# Designing a minibinder against the tail of a phosphatase

A tryptophan near the C-terminus marks this site on 3-deoxy-D-manno-octulosonate 8-phosphate phosphatase from Desulfarculaceae. It begins a short strand in an acidic tail that ends in isoleucine. The starting design is a 69-residue minibinder.

Target: MQSDIPSLEPKTPAAERTLEERLAAVRALMLEVEGVLTDGRSLLAPDGSESLFTFRPDIWALEGWLAAGRGLVLISRPGLAAAEALAQRLGALYRPAGGDRGLLLKQTAFDLACKTEQVCYLGRDLDDLPALTIAGLAACPPQAPAWVREACHLVSEAPAGMGAVREVVDRLLADWVPEEI

Starting binder: DDDDDDEEMIKLMRAILRELRRSDSPKSYSLRRWKNKKTGEPVFVIVVRDPRDPGARPRVIYTYYSSKQ

This is the structural model for those sequences.
């Protein structure tokens, strides 16, 4: 590790967008199911299948997000059938996350015809950091570890599985007003 | 200038709506607009509802953002 060359013009970081500018730009919400939409618990059956606990106000918020014409992508570890079924019921995209979530975010933004700057990523843990780092809006629930929370533009007050998603969606839609035409 | 773009978009979206309604399907289609009260940016959506399933939520089939983004 060598010191930087003193004759180089110092790099000025690009002006940071404000939180309000980031919120206004979001067109798609990409979120981890476990530990974000749920509190992280599951019900294991003897045959190895898993059921999840969801919170209706979070589900209603996602339905409202979709009704406003926005993009929605649910992410989970591969093989979590309950998460895929939930995405199908909502009409959301589903992406199993077996690899780099930053690359997954870039590919998903392309599939949705939007820029990464227009994606809100709502994550929880270490595996989410590559996506949180590049998302237009990085968010997490308060149960996320400190180093995840420090990477986010928005940390919800409501906990995972009990209103965190509702709170983020409400913030994303706060300035959007439906109009009769 | 932005108001003129909105009027042209509304005309286009209404033409699309009329084409969707020409089918003899029982489904109903509606056009909705959302506007950002701080930036003025519009978003247009076309929503479909099947009256044979009144418990189902309406579904958005088209979302259109302004080209000025």
């Amino acid at each position: 590790m060598q010191s930087d060359i003193p004759s180089l013009e110092p790099k000025t970081p690009a002006a940071e967008r404000t939180l309000e500018e980031r919120l206004a730009a979001v067109r798609a919400l990409m979120l981890e199911v476990e530990g974000v939409l749920t509190d992280g618990r599951s019900l294991l059956a003897p045959d190895g299948s898993e059921s999840l606990f969801t919170f209706r106000p979070d589900i209603w918020a996602l339905e409202g997000w979709l009704a406003a014409g926005r993009g929605l992508v649910l992410i989970s570890r591969p093989g979590l059938a309950a998460a895929e079924a939930l995405a199908q019921r909502l009409g959301a995209l589903y992406r199993p996350a077996g690899g780099d979530r930053g690359l997954l975010l870039k590919q998903t933004a392309f599939d949705l015809a939007c820029k990464t700057e227009q994606v809100c990523y709502l994550g929880r843990d270490l595996d989410d950091l590559p996506a949180l780092t590049i998302a237009g809006l990085a968010a997490c629930p308060p149960q996320a570890p400190a180093w995840v929370r420090e990477a986010c533009h928005l940390v919800s007050e409501a906990p995972a599985g009990m209103g965190a998603v509702r709170e983020v969606v409400d913030r994303l839609l706060a300035d959007w007003v439906p109009e009769e035409i | 200038d932005d108001d003129d773009d909105d009027e042209e978009m509304i005309k286009l979206m209404r033409a699309i709506l009329r084409e969707l309604r020409r089918s003899d399907s029982p489904k109903s289609y509606s056009l909705r607009r959302w506007k950002n009260k701080k930036t003025g940016e519009p978003v247009f959506v076309i929503v479909v509802r099947d009256p044979r399933d009144p418990g189902a939520r309406p579904r958005v089939i088209y979302t259109y953002y302004s080209s000025k983004q």

All structures and outcomes here are computed, and none has been checked by experiment.

The binder's first strand and the following loop run antiparallel to the tail, making backbone hydrogen bonds to target Asp175, Val177 and Glu179. Its second and third strands reach target Trp176 and the nearby Ala67 and Gly69. Each variant is compared with the parent, the best design up to that point.

## 1. Y65W

Y65W, in the binder's third strand, is predicted to bind better. Tyr65 touches only target Arg27, whereas tryptophan also reaches Arg70 and Trp176. The larger ring probably suits this spot because arginine and aromatic side chains both associate well with a broad aromatic face. This variant becomes the parent.

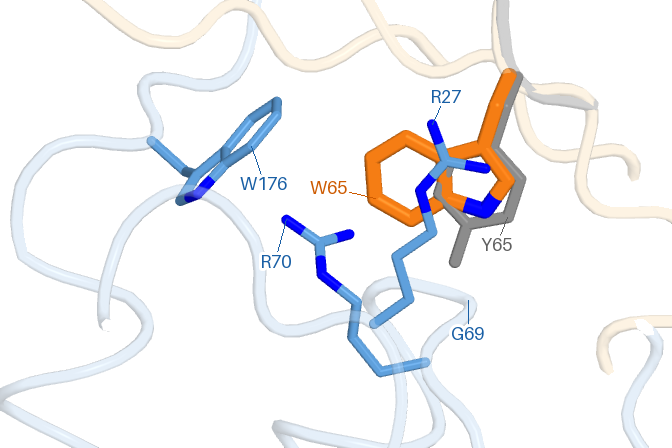
Y65W with target Arg27, Gly69, Arg70 and Trp176, showing the old side chain in gray, the new one in orange and target residues in blue. Only one of the repeated predictions is pictured each time, with dashes for its possible hydrogen bonds; a bond that most other predictions lack is treated as absent in the text.

## 2. K38R

K38R leaves predicted binding about the same. In the loop after the first strand, Lys38 forms salt bridges with target Glu20 and Asp175. Arginine keeps only the Asp175 pairing, which apparently suffices. The parent stays.

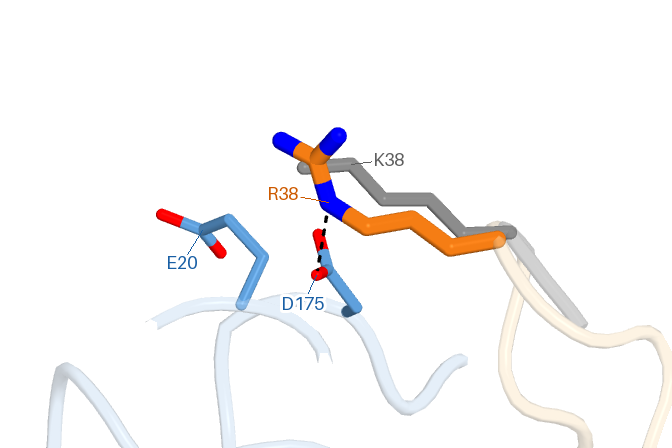
K38R with target Glu20 and Asp175.

## 3. R32W and K38R

Together, R32W and K38R are expected to enhance affinity. Arg32, in the first strand, only grazes the target, while tryptophan lies against target Pro178, Glu179 and Glu180. Arg38 pairs with target Asp175 and touches Glu20, and binder Leu31 gains a backbone hydrogen bond to target Ile181.

Since K38R alone is neutral, Trp32 is the likely source of the gain, covering the proline ring and the nonpolar parts of the glutamates. Both changes carry forward.

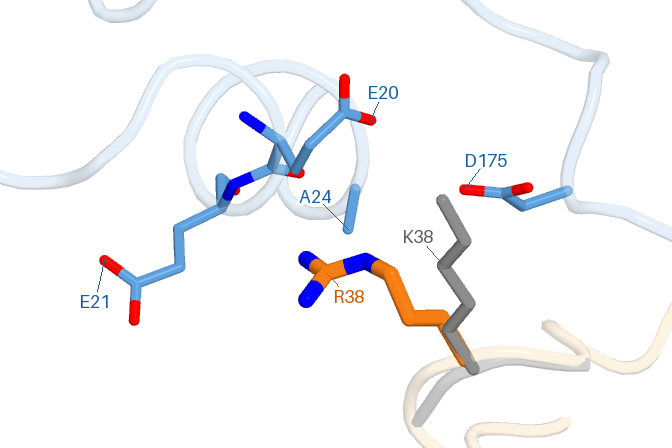
K38R with target Glu20, Glu21, Ala24 and Asp175.

## 4. E41D

E41D, in the second strand, is predicted to be harmless. In the parent, Glu41 forms a salt bridge with target Arg27 and rests against Trp176. The shorter aspartate loses the bridge and scarcely reaches the ring, suggesting that these contacts contribute little. The change is not kept.

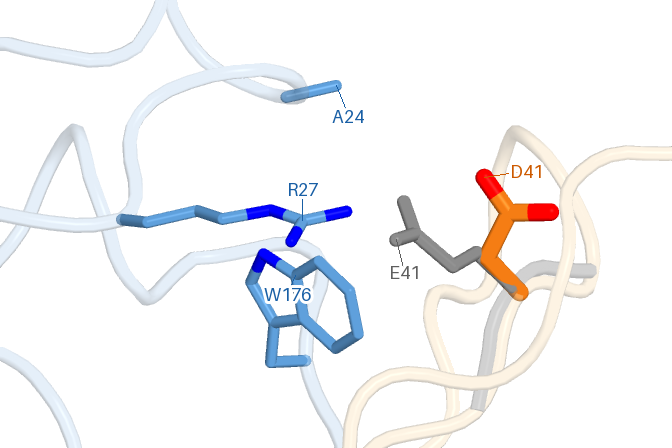
E41D with target Ala24, Arg27 and Trp176.

## 5. P58E

P58E has no clear effect on predicted affinity. Neither side chain at this loop position makes a lasting contact with the target. Neighboring binder Arg57 stops resting against target Glu63, at no evident cost. The parent is retained.

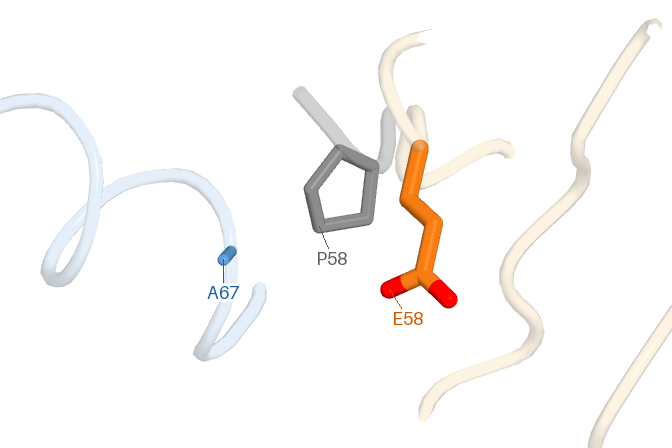
P58E with target Ala67.

## 6. L31I and W32L

The variant with L31I and W32L is a poorer predicted binder. Ile31 preserves leucine's backbone bond and contact with target Ile181. Leu32, however, touches only target Glu180, giving up Pro178 and Glu179, and binder Lys37 loses touch with target Val177. The missing ring is the likelier cause, as leucine cannot span the same stretch of tail. Both changes are dropped.

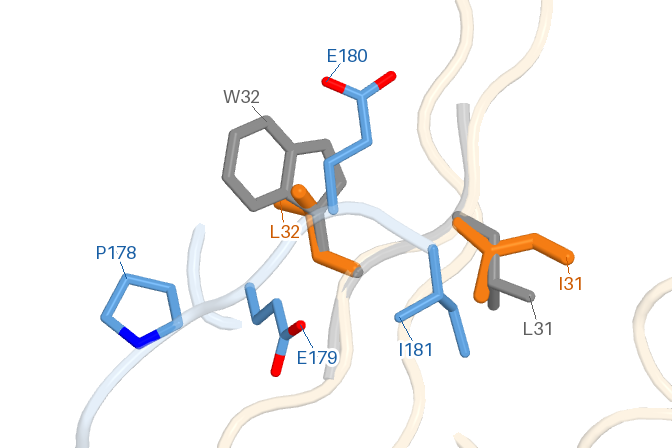
L31I and W32L with target Pro178, Glu179, Glu180 and Ile181.

## 7. V45A

V45A is computed to be unfavorable. Val45, in the second strand, meets target Gly69, which alanine no longer reaches. Binder Thr63 also loses its hold on that glycine, including a hydrogen bond to its backbone, and new contacts with target Ala68 and Glu180 do not compensate. Valine favors strands, so it may also help keep the binder's sheet in position. Val45 stays.

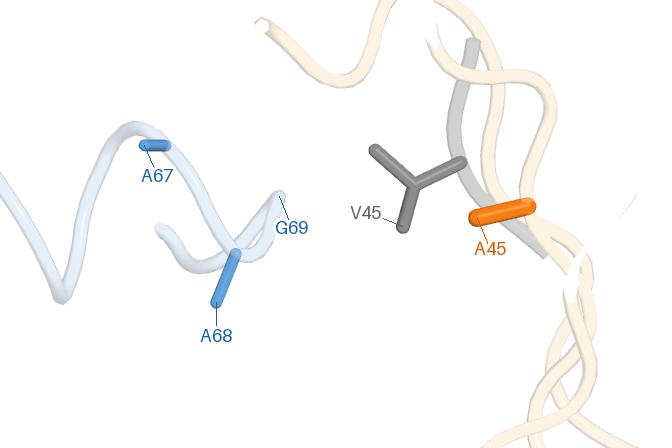
V45A with target Ala67, Ala68 and Gly69.

## 8. L31I and K35R

Combining L31I with K35R makes little difference to predicted binding. Ile31 again holds target Ile181, and Arg35 keeps lysine's backbone bond to target Val177, a bond that needs no particular side chain. The tolerance of Ile31 here supports attributing the loss in variant 6 to W32L. Neither change is adopted.

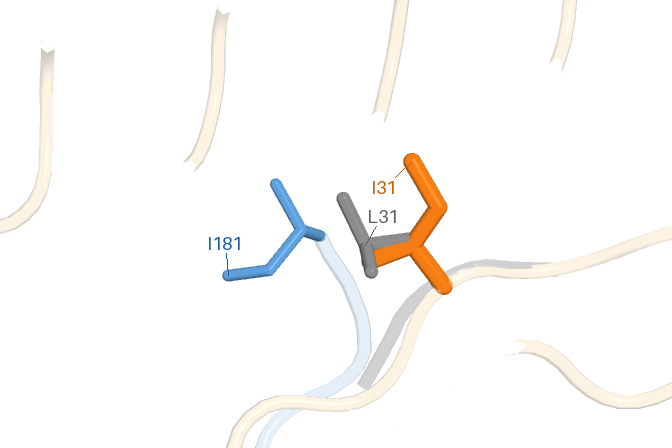
L31I with target Ile181.

## 9. W32H and F44I

With W32H and F44I, the design is predicted to bind far worse. Histidine gives up tryptophan's contacts with target Pro178 through Glu180 and merely brushes Ile181. In the second strand, Ile44 loses phenylalanine's contact with target Ile181. Binder Leu31 also loses its backbone bond to that residue, and binder Val45 leaves target Gly69.

The smaller side chains seem to leave the end of the tail poorly held, though their separate effects are unknown. The parent stands.

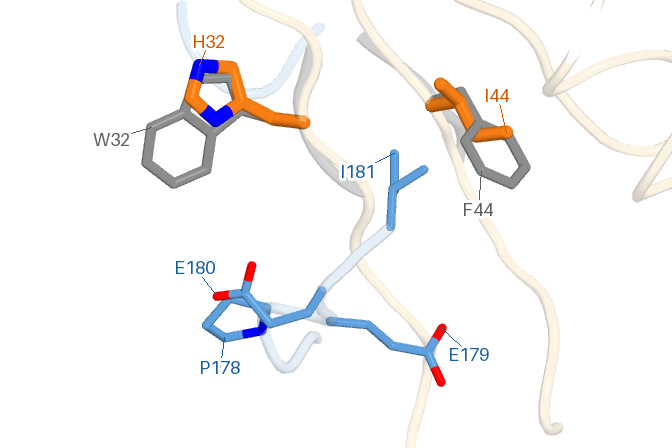
W32H and F44I with target Pro178, Glu179, Glu180 and Ile181.

## 10. F44Y

F44Y is computed to be neutral. Tyrosine meets target Ile181 as phenylalanine does, so the ring appears to supply the contact and the hydroxyl adds no evident benefit. Phe44 remains.

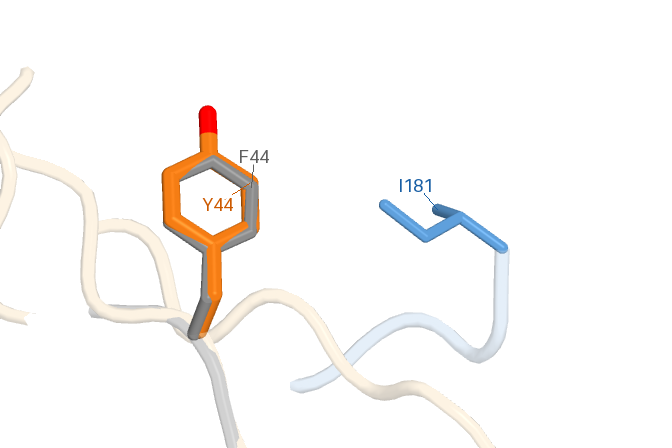
F44Y with target Ile181.

## 11. R33E and W34V

R33E and W34V together are expected to reduce affinity. Glu33 keeps the backbone bond to target Glu179 and touches Ile181, but replaces arginine's salt bridge with a close approach of two negative charges. Val34 still touches target Trp176 and Pro178 but loses tryptophan's reach to Ala68. Binder Val45 and Thr63 also loosen from target Gly69. Repulsion and lost bulk could each contribute, and neither change is kept.

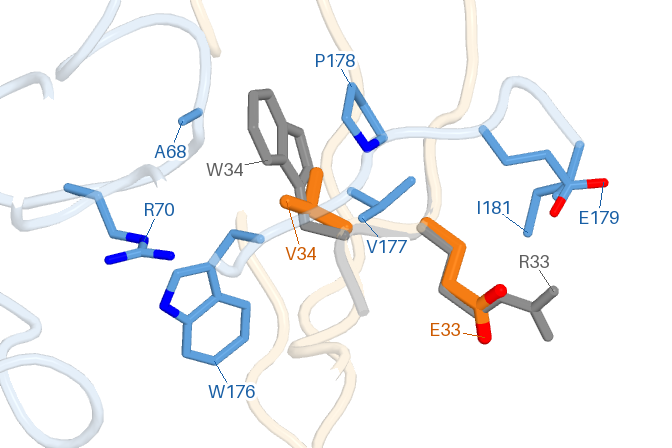
R33E and W34V with target Ala68, Arg70, Trp176, Val177, Pro178, Glu179 and Ile181.

## 12. L31Y and R33F

L31Y with R33F gives a far poorer predicted binder. In the parent, Leu31 and Arg33 bond to the backbone of target Ile181 and Glu179, respectively. The variant has no reliably modelled placement on the target, so there are no new contacts to explain the result. Phenylalanine cannot form Arg33's salt bridge, and two rings on the same face of the strand might crowd the tail. The variant is set aside.

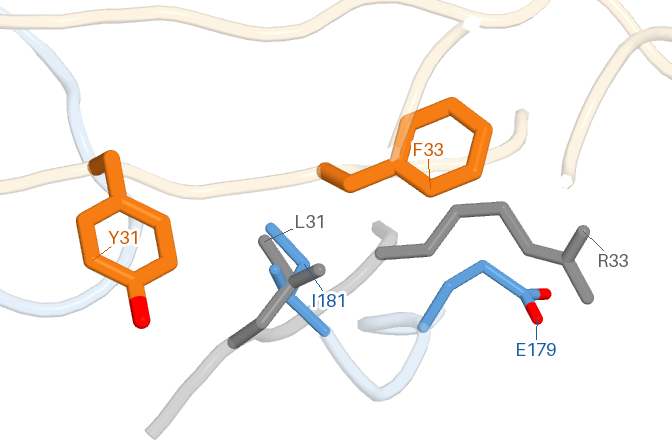
L31Y and R33F with target Glu179 and Ile181.

## 13. K37V, E41Q and F44Y

Predicted affinity holds steady with K37V, E41Q and F44Y. Val37 reproduces lysine's backbone bond to target Asp175 and its contacts with Asp175 and Val177, so charge seems unnecessary there. Gln41 stays against target Trp176 without the Arg27 salt bridge, which again looks dispensable. Tyr44 still meets target Ile181. None of these carries forward.

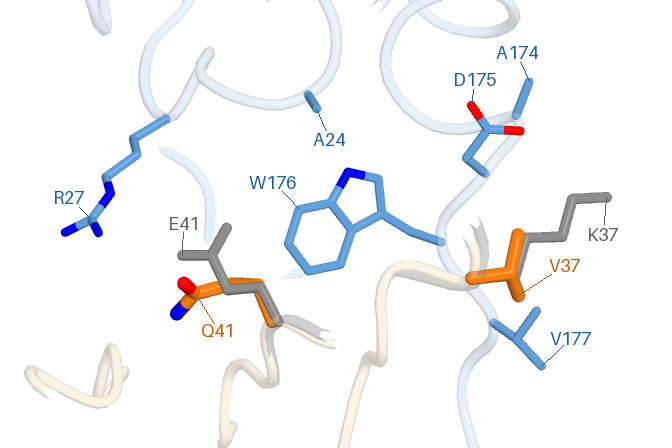
K37V and E41Q with target Ala24, Arg27, Ala174, Asp175, Trp176 and Val177.

## 14. P42A, R57P and T63K

The combination of P42A, R57P and T63K is predicted to bind better. Ala42 lightly touches target Trp176, where proline has no steady contact. Pro57 stays against target Glu63 but gives up arginine's salt bridge to it and hydrogen bond to the target Arg89 backbone. Binder Lys63 keeps threonine's contact and hydrogen bond with target Gly69. Binder Ile10, Val43 and Val45 all lose contacts.

These contacts do not explain the gain. Removing proline from a strand and placing one in a loop may suit the fold, but no change is isolated. All three enter the parent.

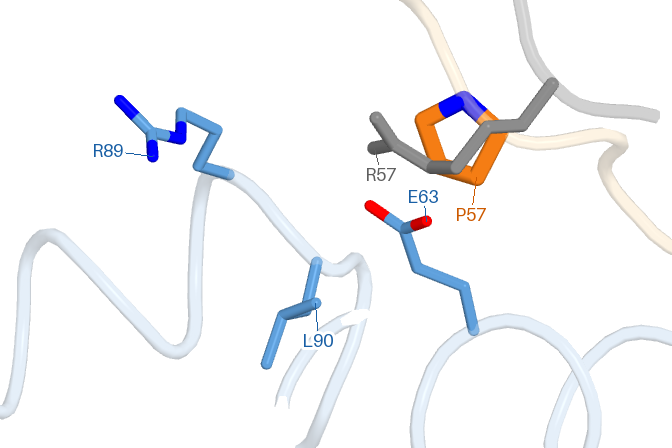
R57P with target Glu63, Arg89 and Leu90.

## 15. R52S and P58E

R52S and P58E bring no appreciable shift in predicted binding. Loop position 52 makes no lasting target contact as arginine or serine, and position 58 only skims target Ala67 as proline or glutamate. The parent is unchanged.

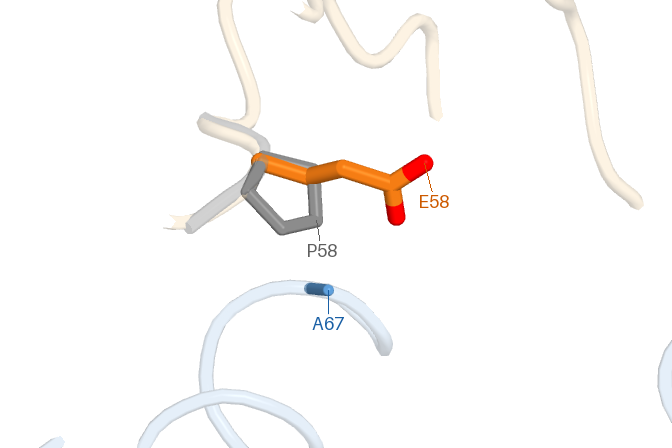
P58E with target Ala67.

## 16. P58E

On its own, P58E is predicted to be harmless in this parent too. Glutamate, like proline, only brushes target Ala67, consistent with a position at the edge of the interface. Pro58 stays.

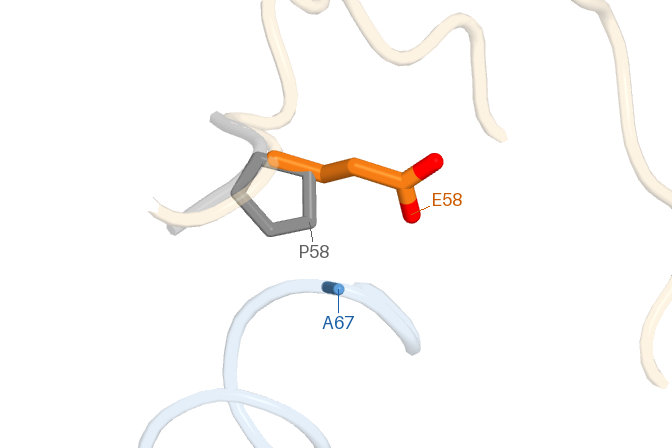
P58E with target Ala67.

## What this target wants from a binder

The best design is variant 14, carrying R32W, K38R, P42A, R57P, T63K and Y65W. It is predicted to bind far better than the start, with a confidently modelled interface.

Final binder: DDDDDDEEMIKLMRAILRELRRSDSPKSYSLWRWKNKRTGEAVFVIVVRDPRDPGAPPRVIYKYWSSKQ

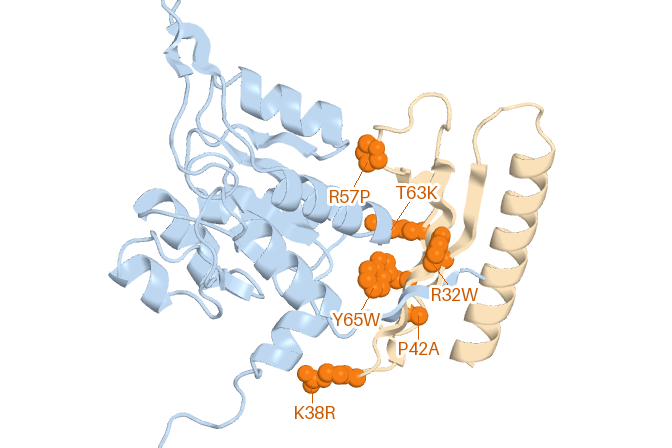
The whole final complex, with the target in pale blue, the binder in pale orange and side chains that differ from the start as orange spheres.

The predictions favor a binder whose positions 31, 33, 35 and 37 pair with the backbone of the target's tail, supported by large aromatic side chains. Binder Trp32 covers target Pro178 through Glu180, and binder Trp65 spans target Arg27, Arg70 and Trp176. The best design also retains Trp34 against target Ala68, Trp176 and Pro178, and Arg33 paired with target Glu179, although both are altered only alongside other changes.

Around target Ile181, the predictions accept leucine or isoleucine at binder position 31 and phenylalanine or tyrosine at 44. Near target Gly69, they prefer valine to alanine at 45, and threonine or lysine at 63 can supply a hydrogen bond. Binder positions 35, 37, 38, 41, 52 and 58 tolerate the substitutions tried.

The predictions argue against shrinking Trp32 or Val45. With less certainty about individual causes, they also disfavor losing the rings at 34 and 44, placing an acid opposite target Glu179, and putting aromatic residues at both 31 and 33.